# Reading an antibody interface on a TrmB domain

The surface this antibody covers is a mostly helical, polar patch of a transcription regulator TrmB N-terminal domain-containing protein. Arginines give the patch positive charge, and a histidine, an asparagine, serines and a glutamine lie among them.

Target sequence: MSFHPAIGGYLMDITPTQKAILVDLLLHNDDKAGNIARRTGRHRNSVSRSFQDLLDAGFVQEKGGGVYRLTDRGRESAIGLVKPQIDVYEA

Starting antibody Fv: VH: EVQLVQSGAEVKKPGSSVKVSCKASGYTFTDYYISWVRQAPGQGLEWMGEIDTLGGLTYYAQKFQGRVTITADESTSTAYMELSSLRSEDTAVYYCARTFSTDIMGLKYWGQGTLVTVSS VL: NFMLTQPHSVSESPGKTVTISCTRSSGSIRRQFVQWYQQRPGSAPTTVIYRDNERPSGVPDRFSGSIDSSSNSASLTISGLKTEDEADYYCQSWDDSVDASVFGGGTKLTVL

Backbone model:
């Protein structure tokens, strides 16, 4: 994932790992990167790098004690990522 | 303070196995991975593998796949690395190391090293 | 699978600045964080840089890390060289395609 000048440093393309982080935080609330890695079946190093990209882009923020939360922008993005699945699930 | 204390030096014959222990203290053992890195005399650092100490999921370097087994005992806060079918090329200092926090993925704390000598 | 290539040795005088390079052979250097370790003779390694450019507590600010996308490399820069900086230095990154750590070959820093 790289810086995108047209958006002023925000991410336009969400990688599979970044999607997993955003969706996990939406569904399981604020948590540590290590717990998200375990829950999503990913190595902590892959999650950690993607977390930094999401922090820099303003999708997540630190809450303290190594715990992260979605920002308003991150929450909107995460909802957009799961909407078709949620509609099917609720049906 | 975080400490990783490894078992003592070993002298082994070719074809045998060695099991090195790494006793962790000063933190919650299951919050961090333990990695194993070796260094042959006069050579650089070589990653062998690592373990998520909660649940025991392991990751191995391809070079060692099939010869290395990494385990962890939560009740004693101890990780182990066993290397089988030893050859003279396996003579090295073996280090265990713990990551930074769960959201930062470098090696922060290192054990003192365990010399394993493989000779006839 | 990629390699990290470092110069075999570098040398510089006390008080000067040295830069040690770490070039990734394939895929972007920015794909995963780069760490730097210092190893003095007879000792276990210690970490001087993690997450490309962060210093652990206790590491002097004369140690700095950087990434150069155009050369696909990371660099460790040590300013104000002291004789105690004489050591082997290793870069390290992660290969997320095979879930394996990759170390560079190491650089011997001599402070003359």
């Amino acid at each position: 994932m790289s810086f995108h000048p047209a958006i002023g440093g925000y991410l336009m393309d969400i990688t599979p790992t970044q999607k997993a982080i955003l969706v996990d935080l939406l569904l399981h609330n604020d948590d540590k990167a290590g717990n998200i890695a375990r829950r999503t079946g990913r190595h902590r190093n892959s999650v950690s790098r993607s977390f930094q990209d999401l922090l820099d882009a303003g999708f997540v923020q630190e809450k303290g004690g190594g715990v992260y939360r979605l920002t308003d922008r991150g929450r909107e993005s995460a909802i957009g990522l799961v909407k078709p699945q949620i509609d099917v699930y609720e049906a | 303070e975080v400490q990783l204390v490894q078992s003592g030096a070993e002298v082994k014959k070719p074809g045998s196995s060695v099991k090195v222990s790494c006793k962790a203290s000063g933190y919650t053992f299951t919050d961090y991975y333990i990695s194993w890195v070796r260094q042959a005399p006069g050579q650089g650092l070589e990653w062998m593998g690592e373990i998520d100490t909660l649940g025991g999921l392991t990751y191995y370097a391809q070079k060692f796949q099939g010869r290395v087994t990494i385990t962890a005992d939560e009740s004693t806060s101890t990780a182990y690395m066993e290397l089988s079918s030893l050859r003279s090329e396996d003579t090295a200092v073996y280090y265990c190391a713990r990551t930074f926090s769960t959201d930062i993925m470098g090696l922060k704390y290192w054990g003192q090293g365990t010399l394993v000598t493989v000779s006839s | 699978n990629f390699m990290l290539t470092q110069p075999h040795s570098v040398s510089e005088s006390p008080g000067k600045t040295v830069t040690i390079s770490c070039t990734r052979s394939s895929g972007s250097i920015r794909r995963q964080f780069v760490q730097w370790y210092q190893q003095r003779p007879g000792s276990a390694p210690t970490t001087v840089i993690y997450r490309d450019n962060e210093r652990p507590s206790g590491v002097p600010d004369r140690f700095s890390g950087s990434i150069d996308s155009s050369s696909n490399s990371a660099s460790l820069t040590i300013s104000g060289l002291k004789t105690e900086d004489e050591a082997d230095y290793y870069c390290q990154s992660w290969d997320d395609s095979v879930d394996a750590s990759v170390f560079g070959g190491g650089t011997k820093l001599t402070v003359l």

Numbering runs sequentially along each chain. Antibody residues carry the prefix VH or VL, and residues without a prefix belong to the target. Every structure and binding outcome here is a computed prediction, not a measurement.

In the starting model, VH T30, VH D52 and VH L54 meet R38, while VH Y33 and VH E50 meet H43 and R44. VL W94 lies against H43 and N45, and VL F33 covers S48, R49 and Q52. Each design is compared with the baseline, the best sequence up to that point.

## VH G55T + VL W94F

Is VH G55T + VL W94F harmful or helpful?

Result: Helpful, the prediction says, and both edits enter the baseline.

In CDR-L3, the smaller phenylalanine ring rests against H43 and N45 as tryptophan did. In CDR-H2, threonine grazes R38, where glycine had no lasting contact. Elsewhere, the VL R30 backbone gains a hydrogen bond to R49 and VL D99 meets H43, while VL D52 loses its salt bridge to R49 and VH M105 leaves S48. Because the edits arrive together, neither can take the credit alone.

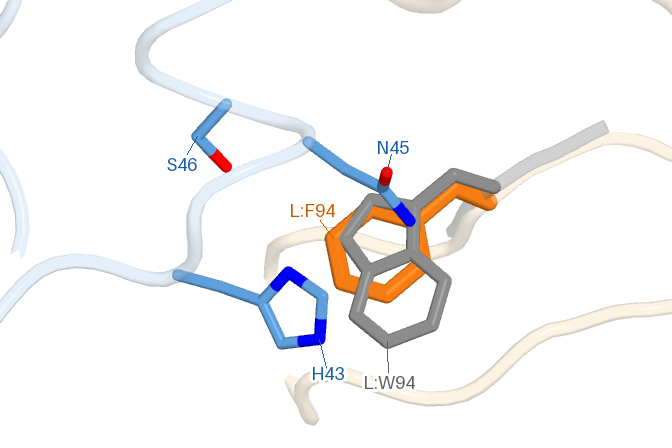
VL W94F beside H43, N45 and S46, with the old side chain gray, the new one orange and target residues blue. The close-ups each come from a single predicted structure, whose polar contacts are dashed; a bond that most other predictions lack is treated as absent in the text.

## VH E50T

Is VH E50T an improvement over the baseline?

Result: No, it is predicted to be a large step backward.

The CDR-H2 glutamate hydrogen bonds to H43 in the baseline. Threonine is shorter and uncharged, so it plausibly cannot fill that role. This design yields no reliable pose, however, so its contacts cannot be read. Glutamate stays.

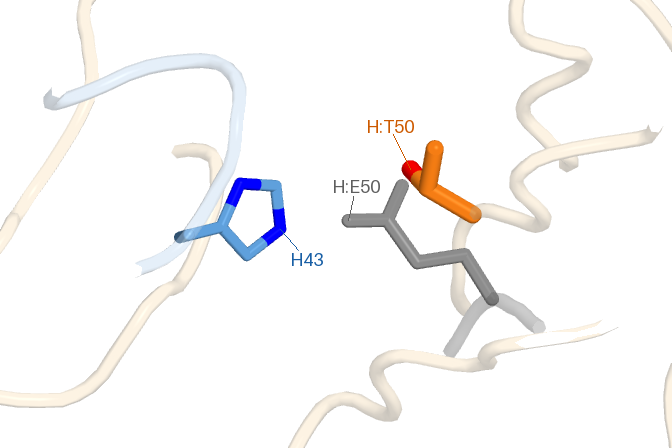
VH E50T, shown with target H43.

## VH E50S

Relative to the baseline, does VH E50S make a tighter or a looser binder?

Result: Looser, as modelled, and the edit is dropped.

Serine loses the bond to H43, and the antibody shifts on the target. VH D52 trades its salt bridge with R38 for one with R44, and VL R30 and VL F33 let go of R49. New contacts, from VH Y33 to the R44 backbone and from VH L57 to G41, apparently do not compensate. The glutamate may help hold the whole pose in register.

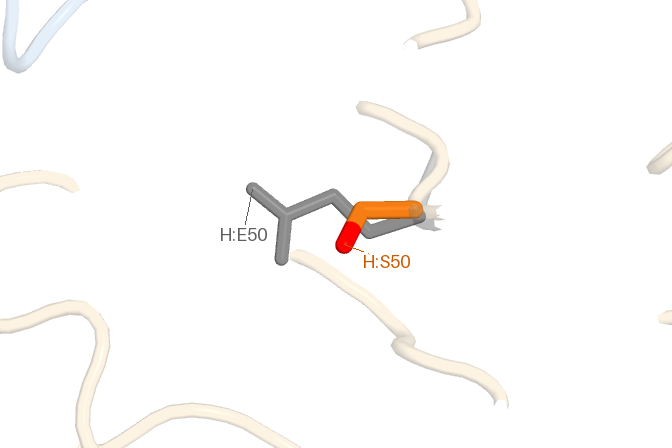
VH E50S with the old binder laid onto the new pose, and no target residue near enough to draw.

## VL R51S

Does VL R51S harm or help?

Result: Neither, by prediction, so the baseline keeps arginine.

This CDR-L2 arginine hydrogen bonds to S48 and Q52. Serine makes no stable contact, while VH M105 returns to S48. Hydrogen bonds to polar side chains often just replace bonds to water, which may be why these seem dispensable.

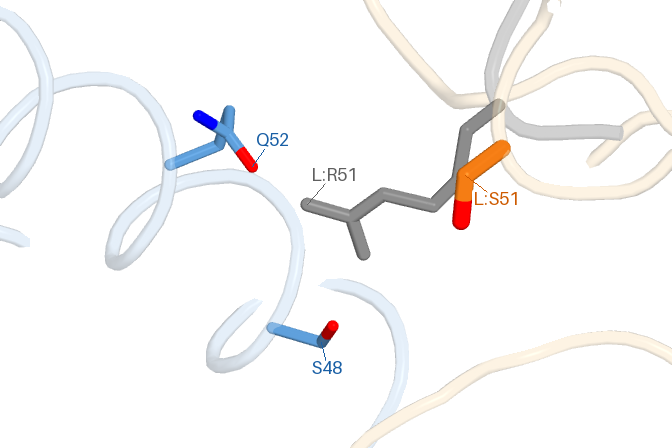
VL R51S, shown with target S48 and Q52.

## VH L54G + VH K108Q

Does VH L54G + VH K108Q improve on the baseline?

Result: No, its computed binding is on par, and neither edit is kept.

Leucine lies against R38, which glycine only brushes. VH T55 and the VH T30 backbone now engage that arginine, perhaps covering the loss. VH Y33 also gains a bond to the R44 backbone, and VL R30 loses its bond to R49. VH position 108 has no persistent target contact with either side chain.

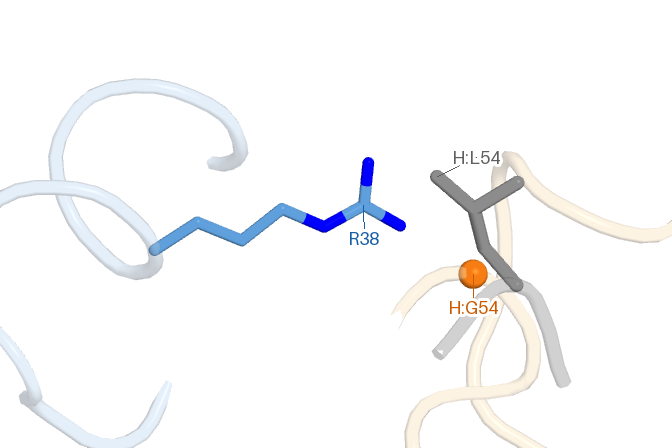
VH L54G, shown with target R38.

## VL D99L

Is the VL D99L design a tighter or a looser binder than the baseline?

Result: Looser, according to the prediction. Aspartate remains.

Both side chains sit against H43, so the contacts do not explain the loss. Possibly a negative charge suits this basic, polar surface better than a hydrocarbon does.

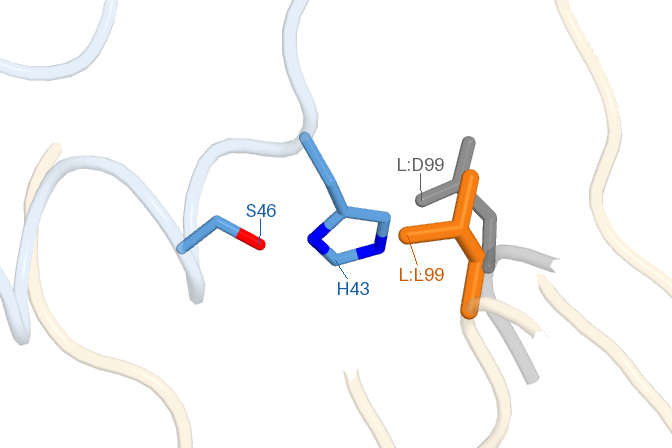
VL D99L, shown with target H43 and S46.

## VL S101E

Is VL S101E harmful or helpful?

Result: Helpful, going by the model, and it joins the baseline.

Serine at this CDR-L3 position has no regular partner on the target. Glutamate reaches farther and hydrogen bonds to N45, whose amide can donate to a carboxylate. That bond may contribute to the gain, as may the added negative charge near R44.

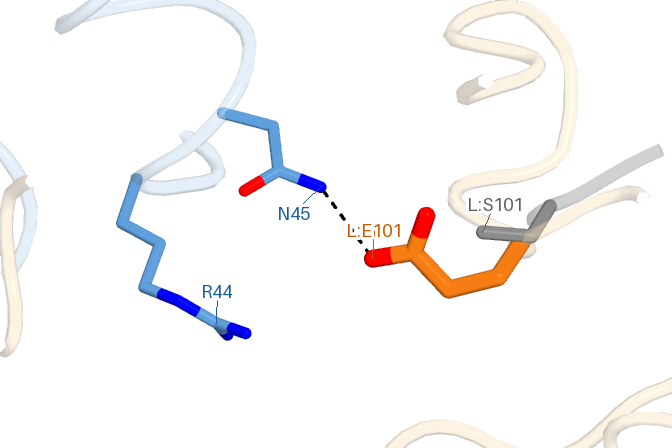
VL S101E, shown with target R44 and N45.

## VL R51S with VL E101 in place

Is VL R51S an improvement over this baseline?

Result: No, it is predicted to be level, and arginine is retained.

Here the arginine bonds to Q52, and serine gives up that bond without replacing it. The same outcome in two backgrounds suggests that this contact carries little weight.

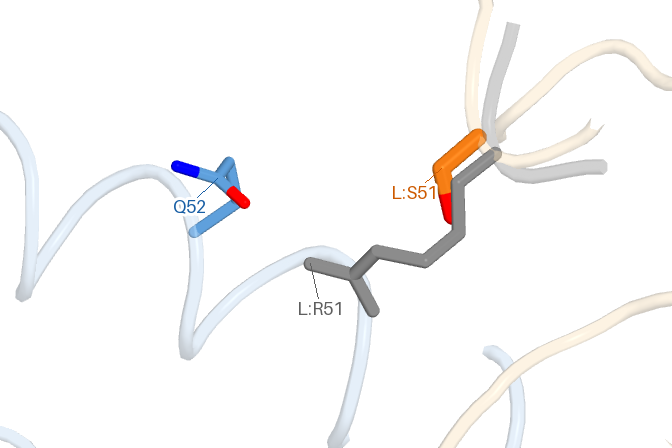
VL R51S, shown with target Q52.

## VH T99D + VH T102P

Does VH T99D + VH T102P tighten or loosen binding?

Result: Neither; expected affinity is about that of the baseline, which stands.

Both CDR-H3 threonines touch the target only lightly. After the edits, VH D99 forms a salt bridge with R44, and the VH P102 backbone hydrogen bonds to the same residue. Meanwhile VH E50 loses the salt bridge it makes to R44 in this baseline. The arginine seems to have exchanged partners for no net gain.

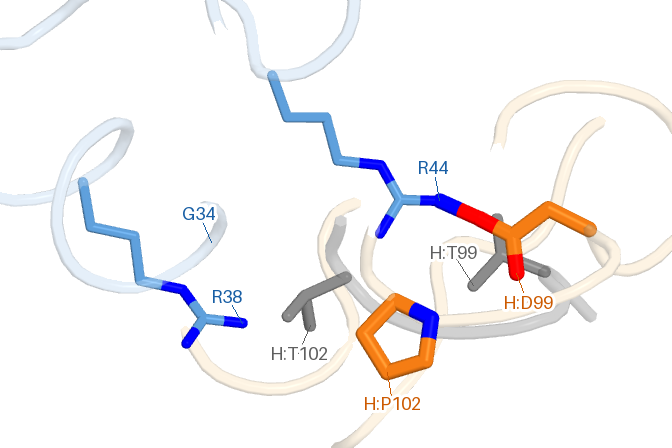
VH T99D + VH T102P, shown with target G34, R38 and R44.

## VH E50H

Does VH E50H harm or help?

Result: It harms predicted binding greatly, and is set aside.

Histidine still hydrogen bonds to H43 and also leans on it, but the salt bridge to R44 is gone. The pose moves: VH Y33 gains contacts with H43 and the R44 backbone, while VH D52 and VH L54 leave R38 and VL R30 leaves R49. A bond to H43 is evidently not enough. Threonine, serine and histidine all lack glutamate's long, negatively charged arm, the likely requirement here.

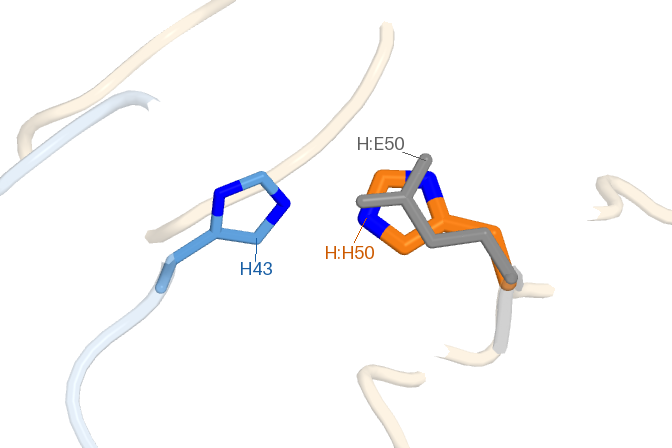
VH E50H beside target H43, with the old binder laid onto the new pose.

## VL E101D

Is VL E101D an improvement over the baseline?

Result: No, the two are computed to be on par, and glutamate stays.

Aspartate keeps the charge but is one carbon shorter, and it only skims N45. Since losing the hydrogen bond has no clear cost, the advantage over serine may owe more to charge than to that bond.

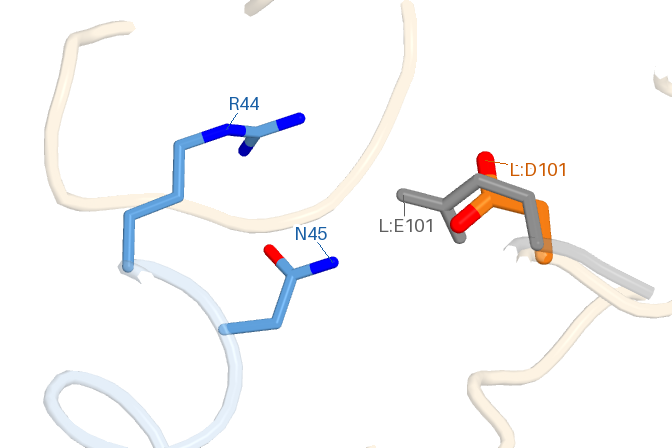
VL E101D, shown with target R44 and N45.

## VH T30D

Relative to the baseline, is VH T30D tighter or looser?

Result: Neither; modelled affinity is much the same, and the edit is not adopted.

Threonine and aspartate both make only glancing contact with R38 from CDR-H1. An acid at the fringe of an arginine apparently adds little, so placement seems to matter along with charge.

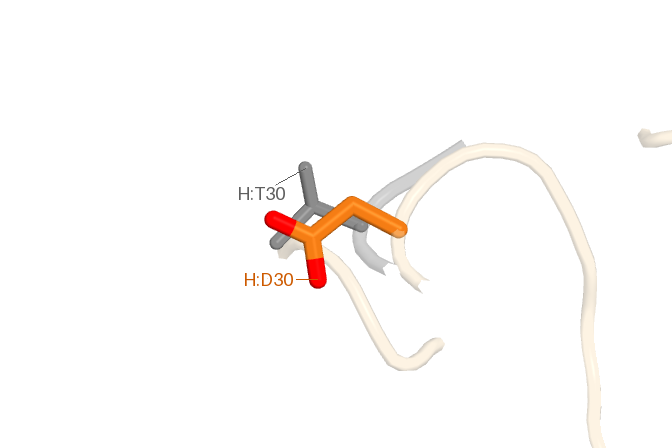
VH T30D, with no target residue close enough to be drawn.

## VH M105V

Is VH M105V harmful or helpful?

Result: Helpful, as computed, and valine is carried forward.

Methionine and valine both press against N45 from CDR-H3, so the contacts leave the gain unexplained. One possibility is that the short, branched valine gives up less freedom of motion on binding than flexible methionine does.

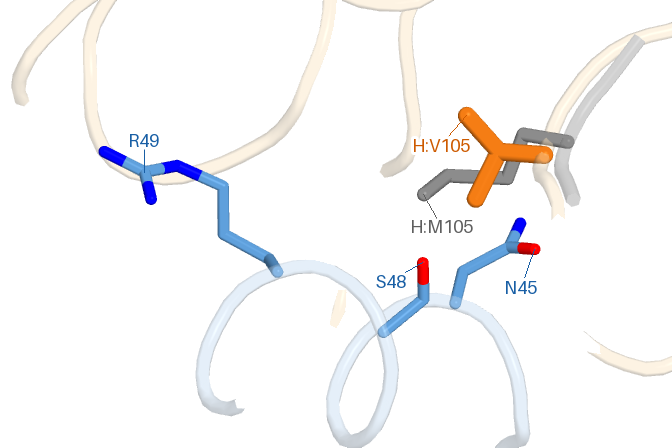
VH M105V, shown with target N45, S48 and R49.

## VL F33D

Does VL F33D improve on the baseline?

Result: No, the prediction is a major step backward. Phenylalanine stays.

The CDR-L1 ring lies against R49 and Q52. Aspartate instead forms a salt bridge with R49 and a hydrogen bond to Q52. Nearby, VL Q32 loses its bond to S46 and VL R51 its bond to Q52, although VH T55 gains contact with R38. Arginine and glutamine have flat end groups that can rest on a ring, and that broad contact may be worth more than a charge pair competing with water.

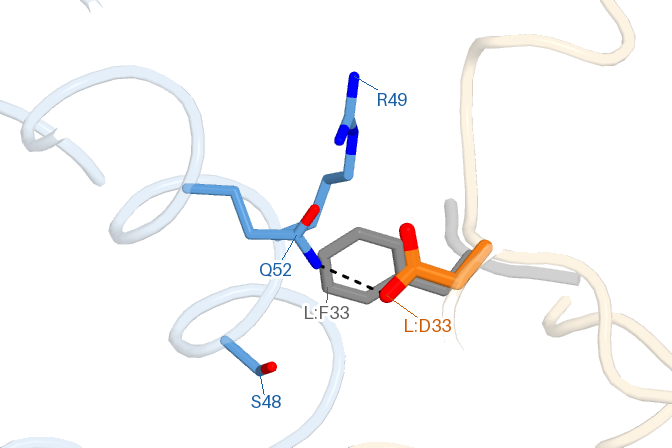
VL F33D, shown with target S48, R49 and Q52.

## VH D52Y + VH T99W

Is VH D52Y + VH T99W a tighter or a looser binder than the baseline?

Result: Far looser, by prediction, and both edits are discarded.

Tyrosine gives up the aspartate's salt bridge and scarcely meets R38. Tryptophan settles against R44 and N45, where threonine only grazed R44. VH E50 loses its salt bridge to R44, and VH D103 loses hydrogen bonds with A33 and S48. Lost charge, added bulk or both could be responsible.

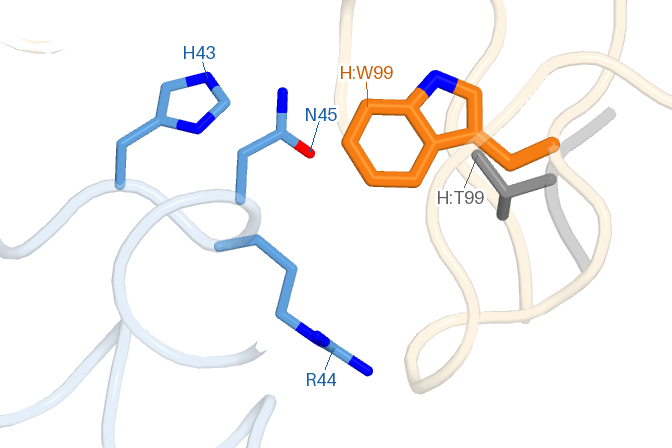
VH T99W, shown with target H43, R44 and N45.

## VL F94L

Does VL F94L harm or help?

Result: Neither, the model suggests, so phenylalanine remains.

Leucine covers H43 and N45 as phenylalanine does. A hydrophobic side chain seems sufficient here, with or without a ring.

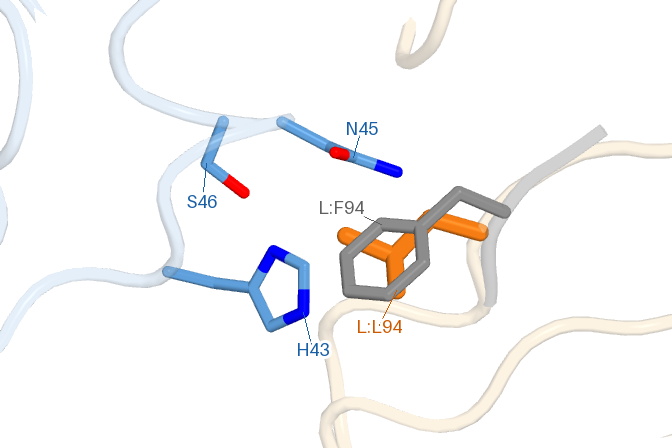
VL F94L, shown with target H43, N45 and S46.

## VH Y59T

Is VH Y59T an improvement over the baseline?

Result: No, expected binding is on par, and the baseline is unchanged.

The CDR-H2 tyrosine rests on H43, and threonine loses that contact. H43 has other partners in both chains, which may make this one expendable.

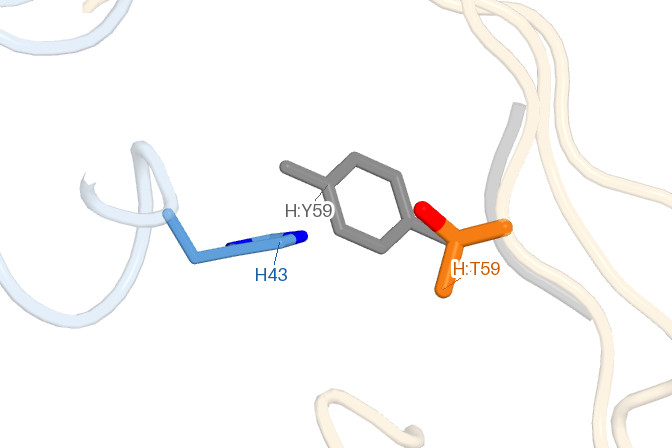
VH Y59T, shown with target H43.

## VH G55T + VH M105V + VL W94F + VL S101E

The best design of the series carries these four edits. It is predicted to bind far better than the start, and its interface is modelled with confidence.

Final sequence: VH: EVQLVQSGAEVKKPGSSVKVSCKASGYTFTDYYISWVRQAPGQGLEWMGEIDTLTGLTYYAQKFQGRVTITADESTSTAYMELSSLRSEDTAVYYCARTFSTDIVGLKYWGQGTLVTVSS VL: NFMLTQPHSVSESPGKTVTISCTRSSGSIRRQFVQWYQQRPGSAPTTVIYRDNERPSGVPDRFSGSIDSSSNSASLTISGLKTEDEADYYCQSFDDSVDAEVFGGGTKLTVL

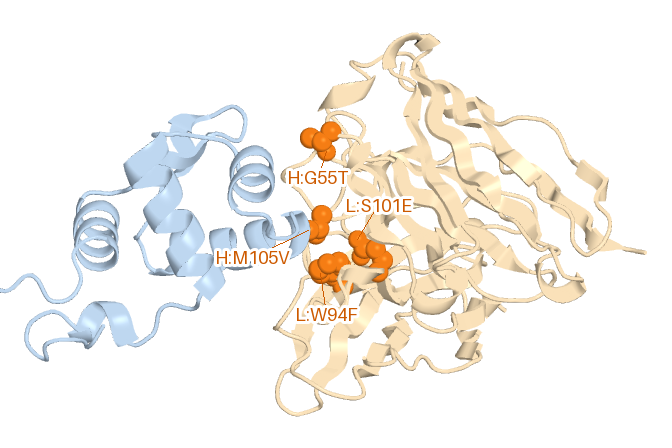
The whole final complex, with the target pale blue, the binder pale orange and side chains that differ from the start as orange spheres.

## What does this target want from a binder?

The predictions favor well-placed acids around H43, R44 and N45. The clearest case is glutamate at VH 50, which engages both H43 and R44. They also favor either acid at VL 101 and aspartate over leucine at VL 99. VH D52 pairs with R38 and VH D103 bonds to the backbone of A33 and G34, though neither is tested alone.

For packing, they favor phenylalanine at VL 33 against R49 and Q52, compact valine at VH 105 against N45, and phenylalanine or leucine at VL 94. VL 51, VH 30, VH 54 and VH 59 tolerate the edits tried.

They argue against replacing VH E50, trading the VL F33 ring for an acid, or putting bulky aromatics at VH 52 and VH 99 together. A new salt bridge does not by itself improve predicted binding on this surface, so weigh each one against the contacts it displaces.